Researcher: A tryptophan on a strand, beside a helix rich in nonpolar side chains, marks this site on the target, a putative restriction endonuclease domain-containing protein.

The target sequence is: MEKVEIEDKKYISYEDFLDFCDEDTLAEWVNGKMEWYSPASNMHQNLSDWLTAVLRIYVETKKLGIIRSAPFQMKTGPDLSGREPDIIFVRKENLKMLKKTHLDGPADLVVEIISEESRLRDRGEKFAEYEIGGVKEYWILDPDLKRADFFLLKEGRY

The starting minibinder, our first baseline, is: NDDDDDLTPEERREKLKLKLLVVLIMAIVTGSTEEHIIAFTNSVKGTSEYRLTPIEMLAEIIAL

Folding the sequences together gives this model.
């Protein structure tokens, strides 16, 4: 599905976007506009559920921070998009960024599970946004191509 | 904001174990039990590529 809003020549602030969304709203905020995304496939959800459980156990037993999974908003930076990554990790030292309905700043880890539909975004514009915004680690998991890419931010670059 | 140069050897092993476990889970979920899965990592020290079957991944996790 195309992400461009049909009636959407009107700018919406991120605050108004958050007020519009409820727990059933599958949308991101890009350049002042709402962009809807599709519900997860069974395979995508199965992988996401497994990884969330494993990562939560790892993080919580080591007291490292918190894990959140989509749908949960991350406003990566003041001039960057509001995204809903499949999984985020936030270090306990960075929990001041965690707000009632979103993360206000870059997660320490973002995990995106790719579908054919999302592949270009996850390797293109989101990759650039997370890099610029300071997401310390970015994992791109592509179950269809049997490939996992684990990026570490070093001197502003992946 | 930790990078690979600031990690102890133990922390590097732990991170590698976690990444291999992630790939193993992906192999199980997708039913790729006898196929190699390619995992690419970048770091301060360069890039690494692993080409492992699920059994090899499990062996590496145990060995680390």
């Amino acid at each position: 599905m195309e992400k461009v809003e049909i009636e959407d020549k009107k700018y919406i602030s991120y605050e108004d976007f958050l007020d519009f969304c409820d727990e059933d709203t599958l949308a991101e905020w890009v350049n002042g506009k709402m962009e809807w995304y599709s519900p997860a496939s069974n395979m995508h959800q199965n992988l996401s559920d497994w990884l969330t459980a494993v990562l939560r156990i790892y993080v919580e037993t080591k007291k490292l921070g918190i894990i959140r999974s989509a749908p949960f908003q991350m406003k990566t930076g003041p001039d960057l998009s509001g995204r809903e990554p499949d999984i985020i990790f936030v270090r306990k030292e960075n929990l001041k960024m965690l707000k009632k309905t979103h993360l206000d700043g870059p997660a320490d880890l973002v995990v995106e599970i790719i579908s054919e539909e999302s592949r270009l975004r996850d390797r293109g514009e989101k990759f650039a946004e997370y890099e610029i915004g300071g997401v310390k680690e970015y994992w791109i998991l592509d179950p269809d191509l049997k490939r996992a890419d684990f990026f570490l931010l070093k001197e502003g670059r992946y | 904001n930790d990078d690979d140069d600031d990690l102890t050897p133990e922390e590097r092993r732990e991170k590698l174990k976690l990444k291999l476990l992630v790939v193993l889970i992906m192999a199980i979920v997708t039913g790729s039990t006898e196929e190699h899965i390619i995992a690419f990592t970048n770091s301060v020290k360069g890039t690494s590529e692993y080409r492992l079957t699920p059994i090899e991944m499990l062996a590496e996790i145990i060995a680390l």

How do they meet?

Modeller: All structures and outcomes here are computed, not measured. The binder's first helix lies across that tryptophan, target W139, and its neighbors F150, L51 and L47. A binder strand pairs with the target's backbone from K146 to F150.

Researcher: What comes of changing the binder's K to L at position 19 and F to M at position 40?

Modeller: This candidate ranks far lower. In the baseline, K19 rests against target W139 and F150, and F40 makes backbone hydrogen bonds with target A148 and F150. The candidate has no reliable placement, and neither substitution can be blamed alone.

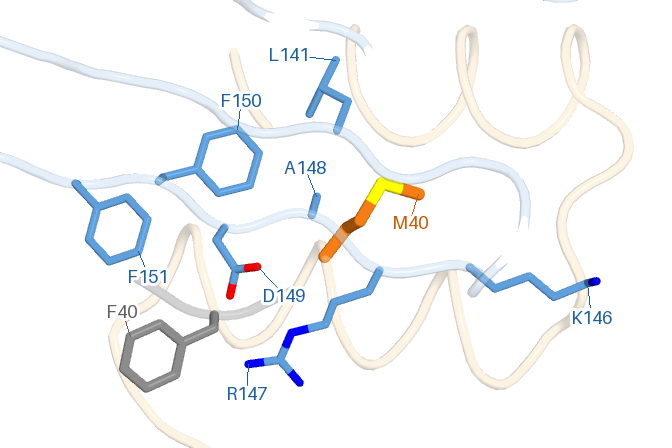
F to M at position 40 is overlaid on the earlier pose near target A148, D149 and F150, with the old side chain gray, the new one orange and target residues blue. In every panel, a dashed line is a polar contact in that particular model; some don't hold up in repeat predictions, and the text doesn't count them.

Researcher: And I to T at position 25?

Modeller: By the model, binding is much less likely. Binder I25 nestles against W50, L51 and V54 on the target helix, whereas the threonine version finds no dependable pose. A smaller, polar side chain probably suits this greasy patch poorly.

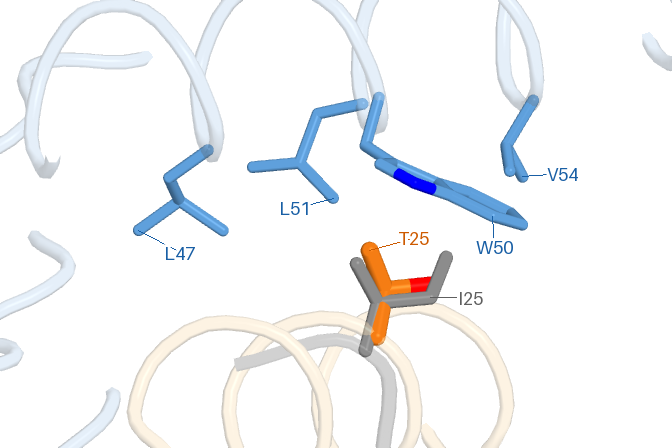
I to T at position 25 appears with target W50, L51 and V54.

Researcher: What about K to Y at position 19?

Modeller: It ranks higher and becomes the baseline. Tyrosine keeps the contacts with target W139 and F150 and adds a hydrogen bond to target E137. Its broad, uncharged surface may suit those aromatic neighbors better than lysine does.

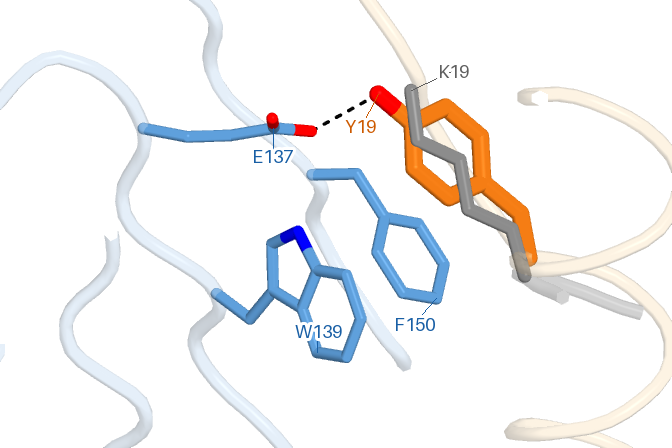
K to Y at position 19 is shown with target E137, W139 and F150.

Researcher: How does K to E at position 15, on the same helix, fare?

Modeller: It is computed to be strongly unfavorable, leaving no convincing pose. Binder K15 forms a salt bridge with target E137, so reversing its charge likely turns attraction into repulsion.

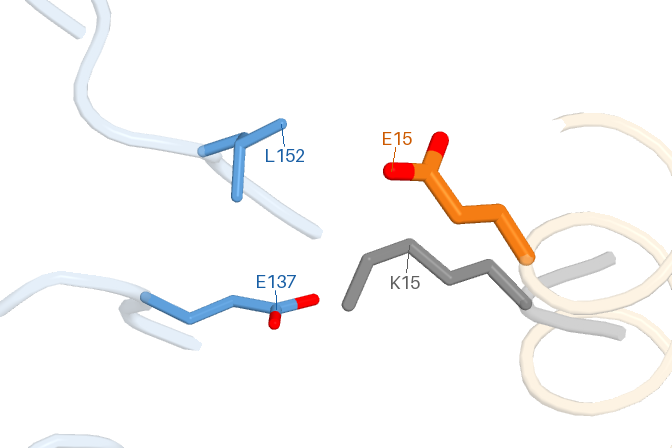
K to E at position 15 is overlaid on the earlier pose beside target E137 and L152.

Researcher: And D to E at position 4?

Modeller: The ranking hardly moves, so D4 stays. This loop residue has no lasting partner, and the longer glutamate reaches target K154 without evident benefit.

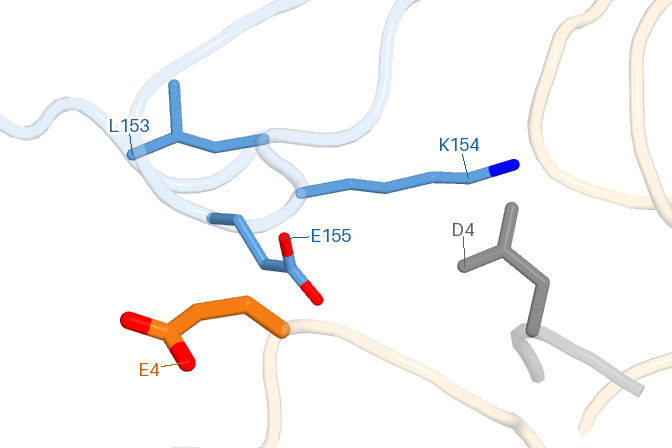
D to E at position 4 appears near target K154, with the old binder overlaid on the new pose.

Researcher: What of Y to K at position 19 with E to P at position 35?

Modeller: The pair ranks far lower and cannot be placed with confidence. It removes both the tyrosine that bonds to target E137 and the loop glutamate that pairs with target K146. Both losses may contribute.

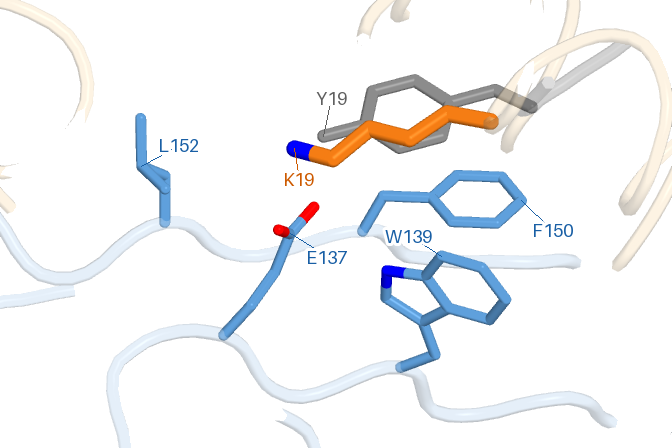
Y to K at position 19 is overlaid on the earlier pose near target E137, W139 and F150.

Researcher: How about A to S at position 39 and S to A at position 43?

Modeller: This candidate is far more likely to bind, by the model, and both substitutions carry forward. Binder A39 only grazes target A148 and F150, but S39 makes backbone hydrogen bonds with both and also bonds to target D149. In the binder loop, A43 settles against target L152, which S43 merely brushes. Better strand pairing is a plausible reason, though the credit cannot be divided.

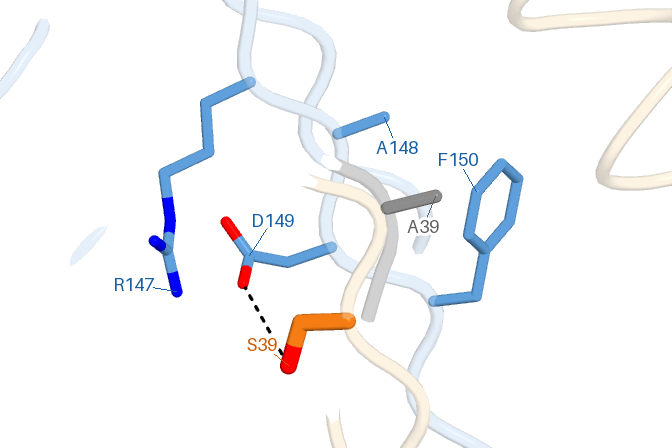
A to S at position 39 is shown with target A148, D149 and F150.

Researcher: And L to M at position 18 with E to P at position 35?

Modeller: Together they are computed to be favorable, giving a new baseline. Binder position 18 trades contact with target W139 for Y58, and binder V22 regains target L51. Position 35 now only skims target K146 with either side chain, so losing glutamate may cost little here. Neither substitution is isolated.

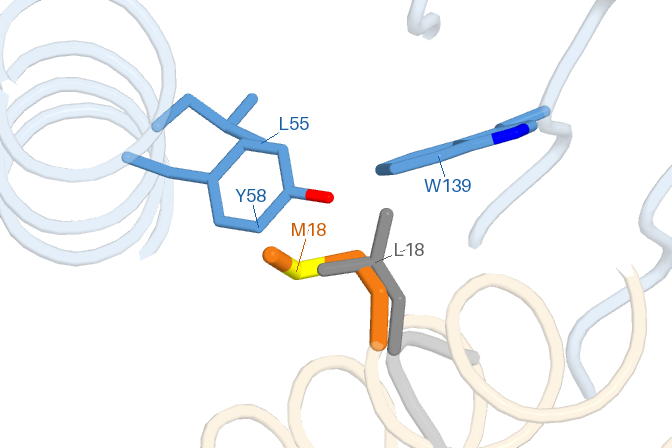
L to M at position 18 appears with target L55, Y58 and W139.

Researcher: What about M to L at position 18 and F to Y at position 40?

Modeller: The candidate ranks about level, and the baseline stands. Leucine touches target L55 and W139 as well as Y58, while the binder's ring at 40 moves from target F150 to L152. The extra contacts bring no predicted gain.

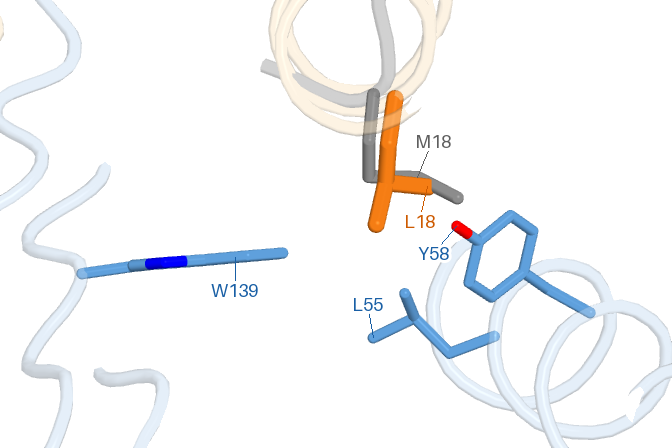
M to L at position 18 is shown beside target L55, Y58 and W139.

Researcher: And Y to K at position 19 with P to E at position 35?

Modeller: That ranks far lower. Glutamate forms a salt bridge with target K146, but lysine keeps only target F150, losing E137 and W139. Binder E34, H36 and I37 also lose contacts with target K146. The salt bridge apparently cannot offset these losses.

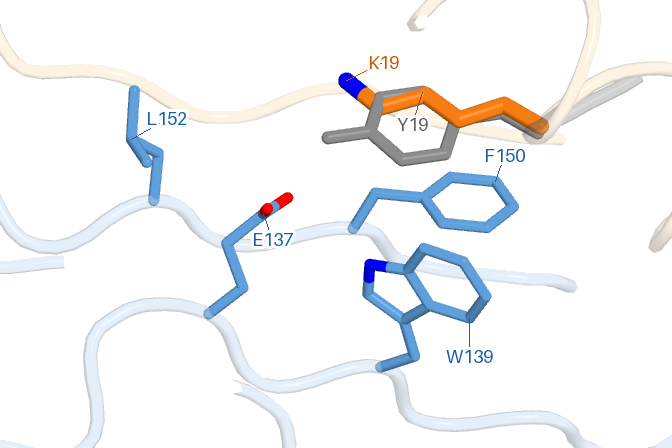
Y to K at position 19 appears with target E137, W139 and F150.

Researcher: What follows from D to S at position 4 and E to R at position 49?

Modeller: The computed effect is neutral, and neither is kept. Serine contacts target K154, whereas aspartate grazes target K136. On the binder's second strand, arginine replaces a salt bridge to target R147 with a nearby like charge. The contacts do not explain why that is tolerated.

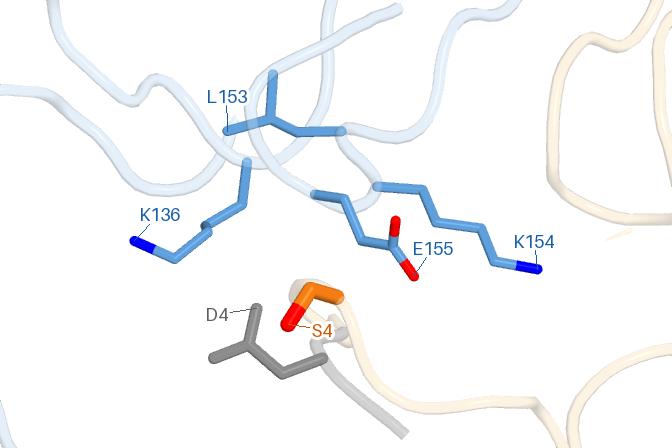
D to S at position 4 is shown near target K136 and K154.

Researcher: How about Y to I at position 19 with I to Y at position 37?

Modeller: Binding is about as likely, by the model, so the baseline holds. Isoleucine at 19 keeps target F150 but gives up E137 and W139, suggesting that tyrosine's hydrogen bond is dispensable here. Binder position 37 keeps its backbone bonds to target K146 and A148, which either side chain allows.

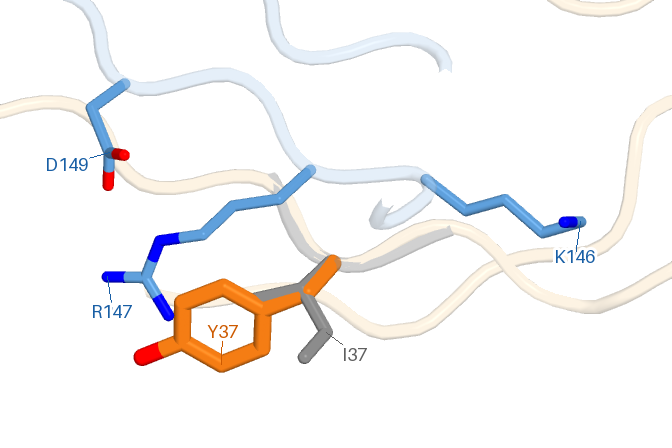
I to Y at position 37 appears with target K146, R147 and D149.

Researcher: And Y to E at position 50?

Modeller: It is computed to be highly unfavorable, with no trustworthy pose. Binder Y50, on the second strand, has no stable target contact, so the interface offers no explanation. It may support the binder's own fold.

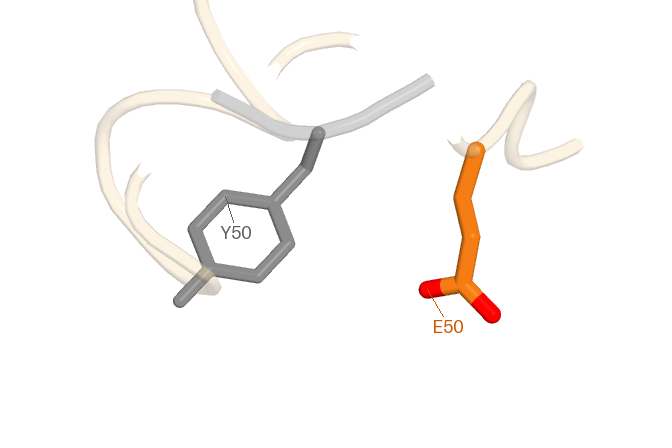
Y to E at position 50 is overlaid on the earlier pose, with no target residue close enough to draw.

Researcher: What of M to R at position 26 and A to W at position 43?

Modeller: This candidate ranks far lower and lacks a reliable pose. Binder M26 fits among target L47, L141, D142 and P143, while A43 now just brushes target L152. Burying a charge in that largely nonpolar pocket could be costly, though the bulky tryptophan may also interfere.

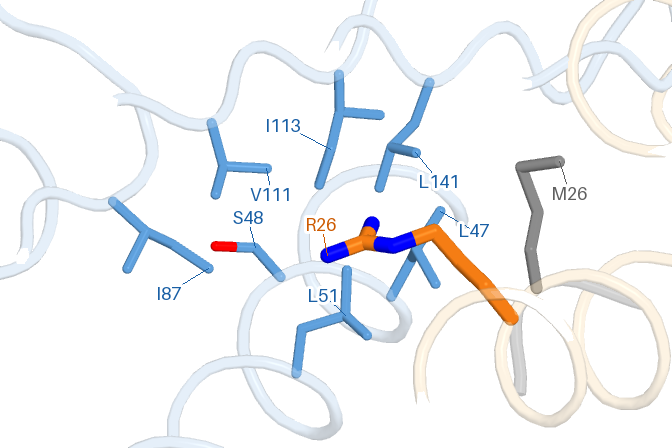
M to R at position 26 is overlaid on the earlier pose among target L47, L51 and L141.

Researcher: And I to V at position 25 with N to Q at position 42?

Modeller: The rank is essentially unchanged, and neither is adopted. Valine loses target V54 but keeps L51, and its nonpolar character may be why it is tolerated where threonine is not. In the loop, glutamine still touches target L152 but lacks asparagine's hydrogen bond to that backbone.

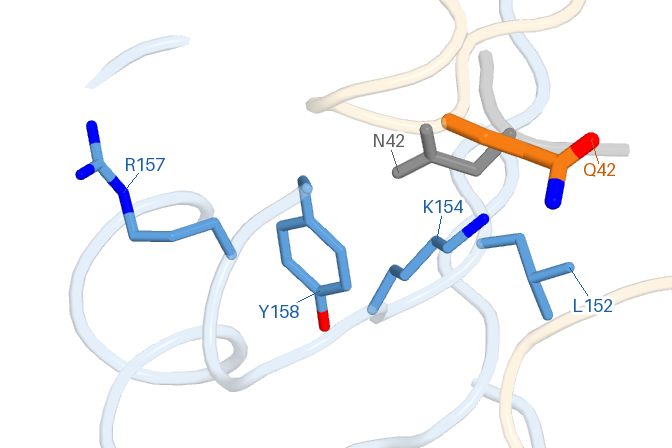
N to Q at position 42 is shown with target L152, K154 and R157.

Researcher: What about E to Y at position 14 and V to H at position 29?

Modeller: The model makes this candidate less likely to bind, so the baseline remains. Binder position 14 still grazes target Y58, and histidine meets target N46, L47 and W50 as valine does. Neighboring binder T30 loses target M43, but the contacts give no clear cause.

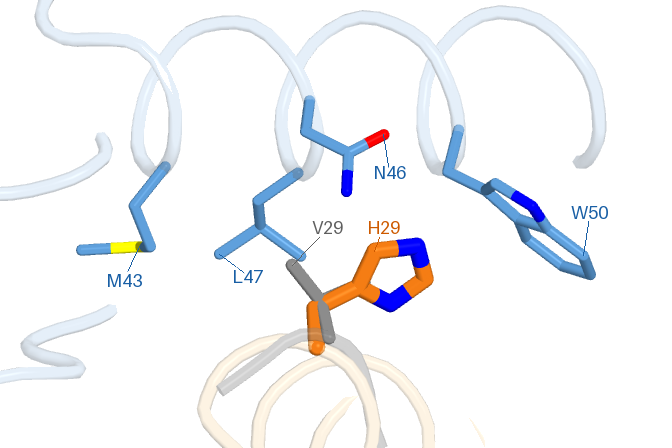
V to H at position 29 appears with target M43, N46, L47 and W50.

Researcher: Which design ranks highest overall?

Modeller: The one carrying M18, Y19, P35, S39 and A43. It ranks far above the start and has a confidently predicted interface.

Its sequence is: NDDDDDLTPEERREKLKMYLLVVLIMAIVTGSTEPHIISFTNAVKGTSEYRLTPIEMLAEIIAL

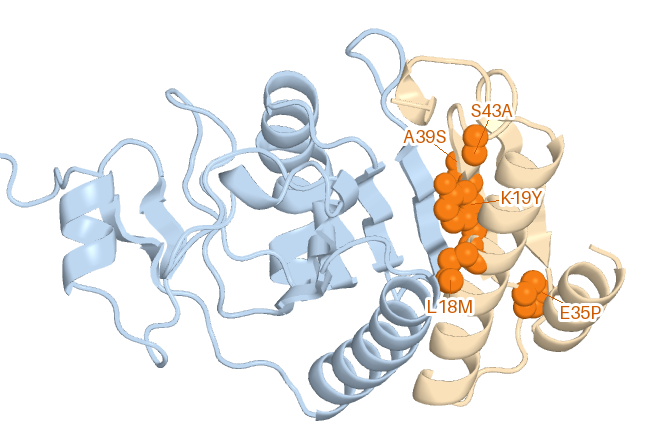
The final complex shows the target in pale blue and the binder in pale orange, with side chains that differ from the start as orange spheres.

Researcher: What does this target want from a binder?

Modeller: The predictions favor a helix with a nonpolar face, where binder V22, I25, M26 and V29 cover target L47, W50, L51, W139 and L141. They favor a positive charge at binder position 15, facing target E137, and tyrosine over lysine at 19, against target W139 and F150, with isoleucine tolerated in one pairing.

They also favor a strand whose backbone, at binder positions 37, 39 and 41, pairs with target K146 through L152, with serine at 39 and alanine at 43 preferred as a pair. Binder positions 4 and 49 appear more forgiving. The predictions argue against glutamate at 15 or 50, threonine at 25 and, less certainly, arginine at 26.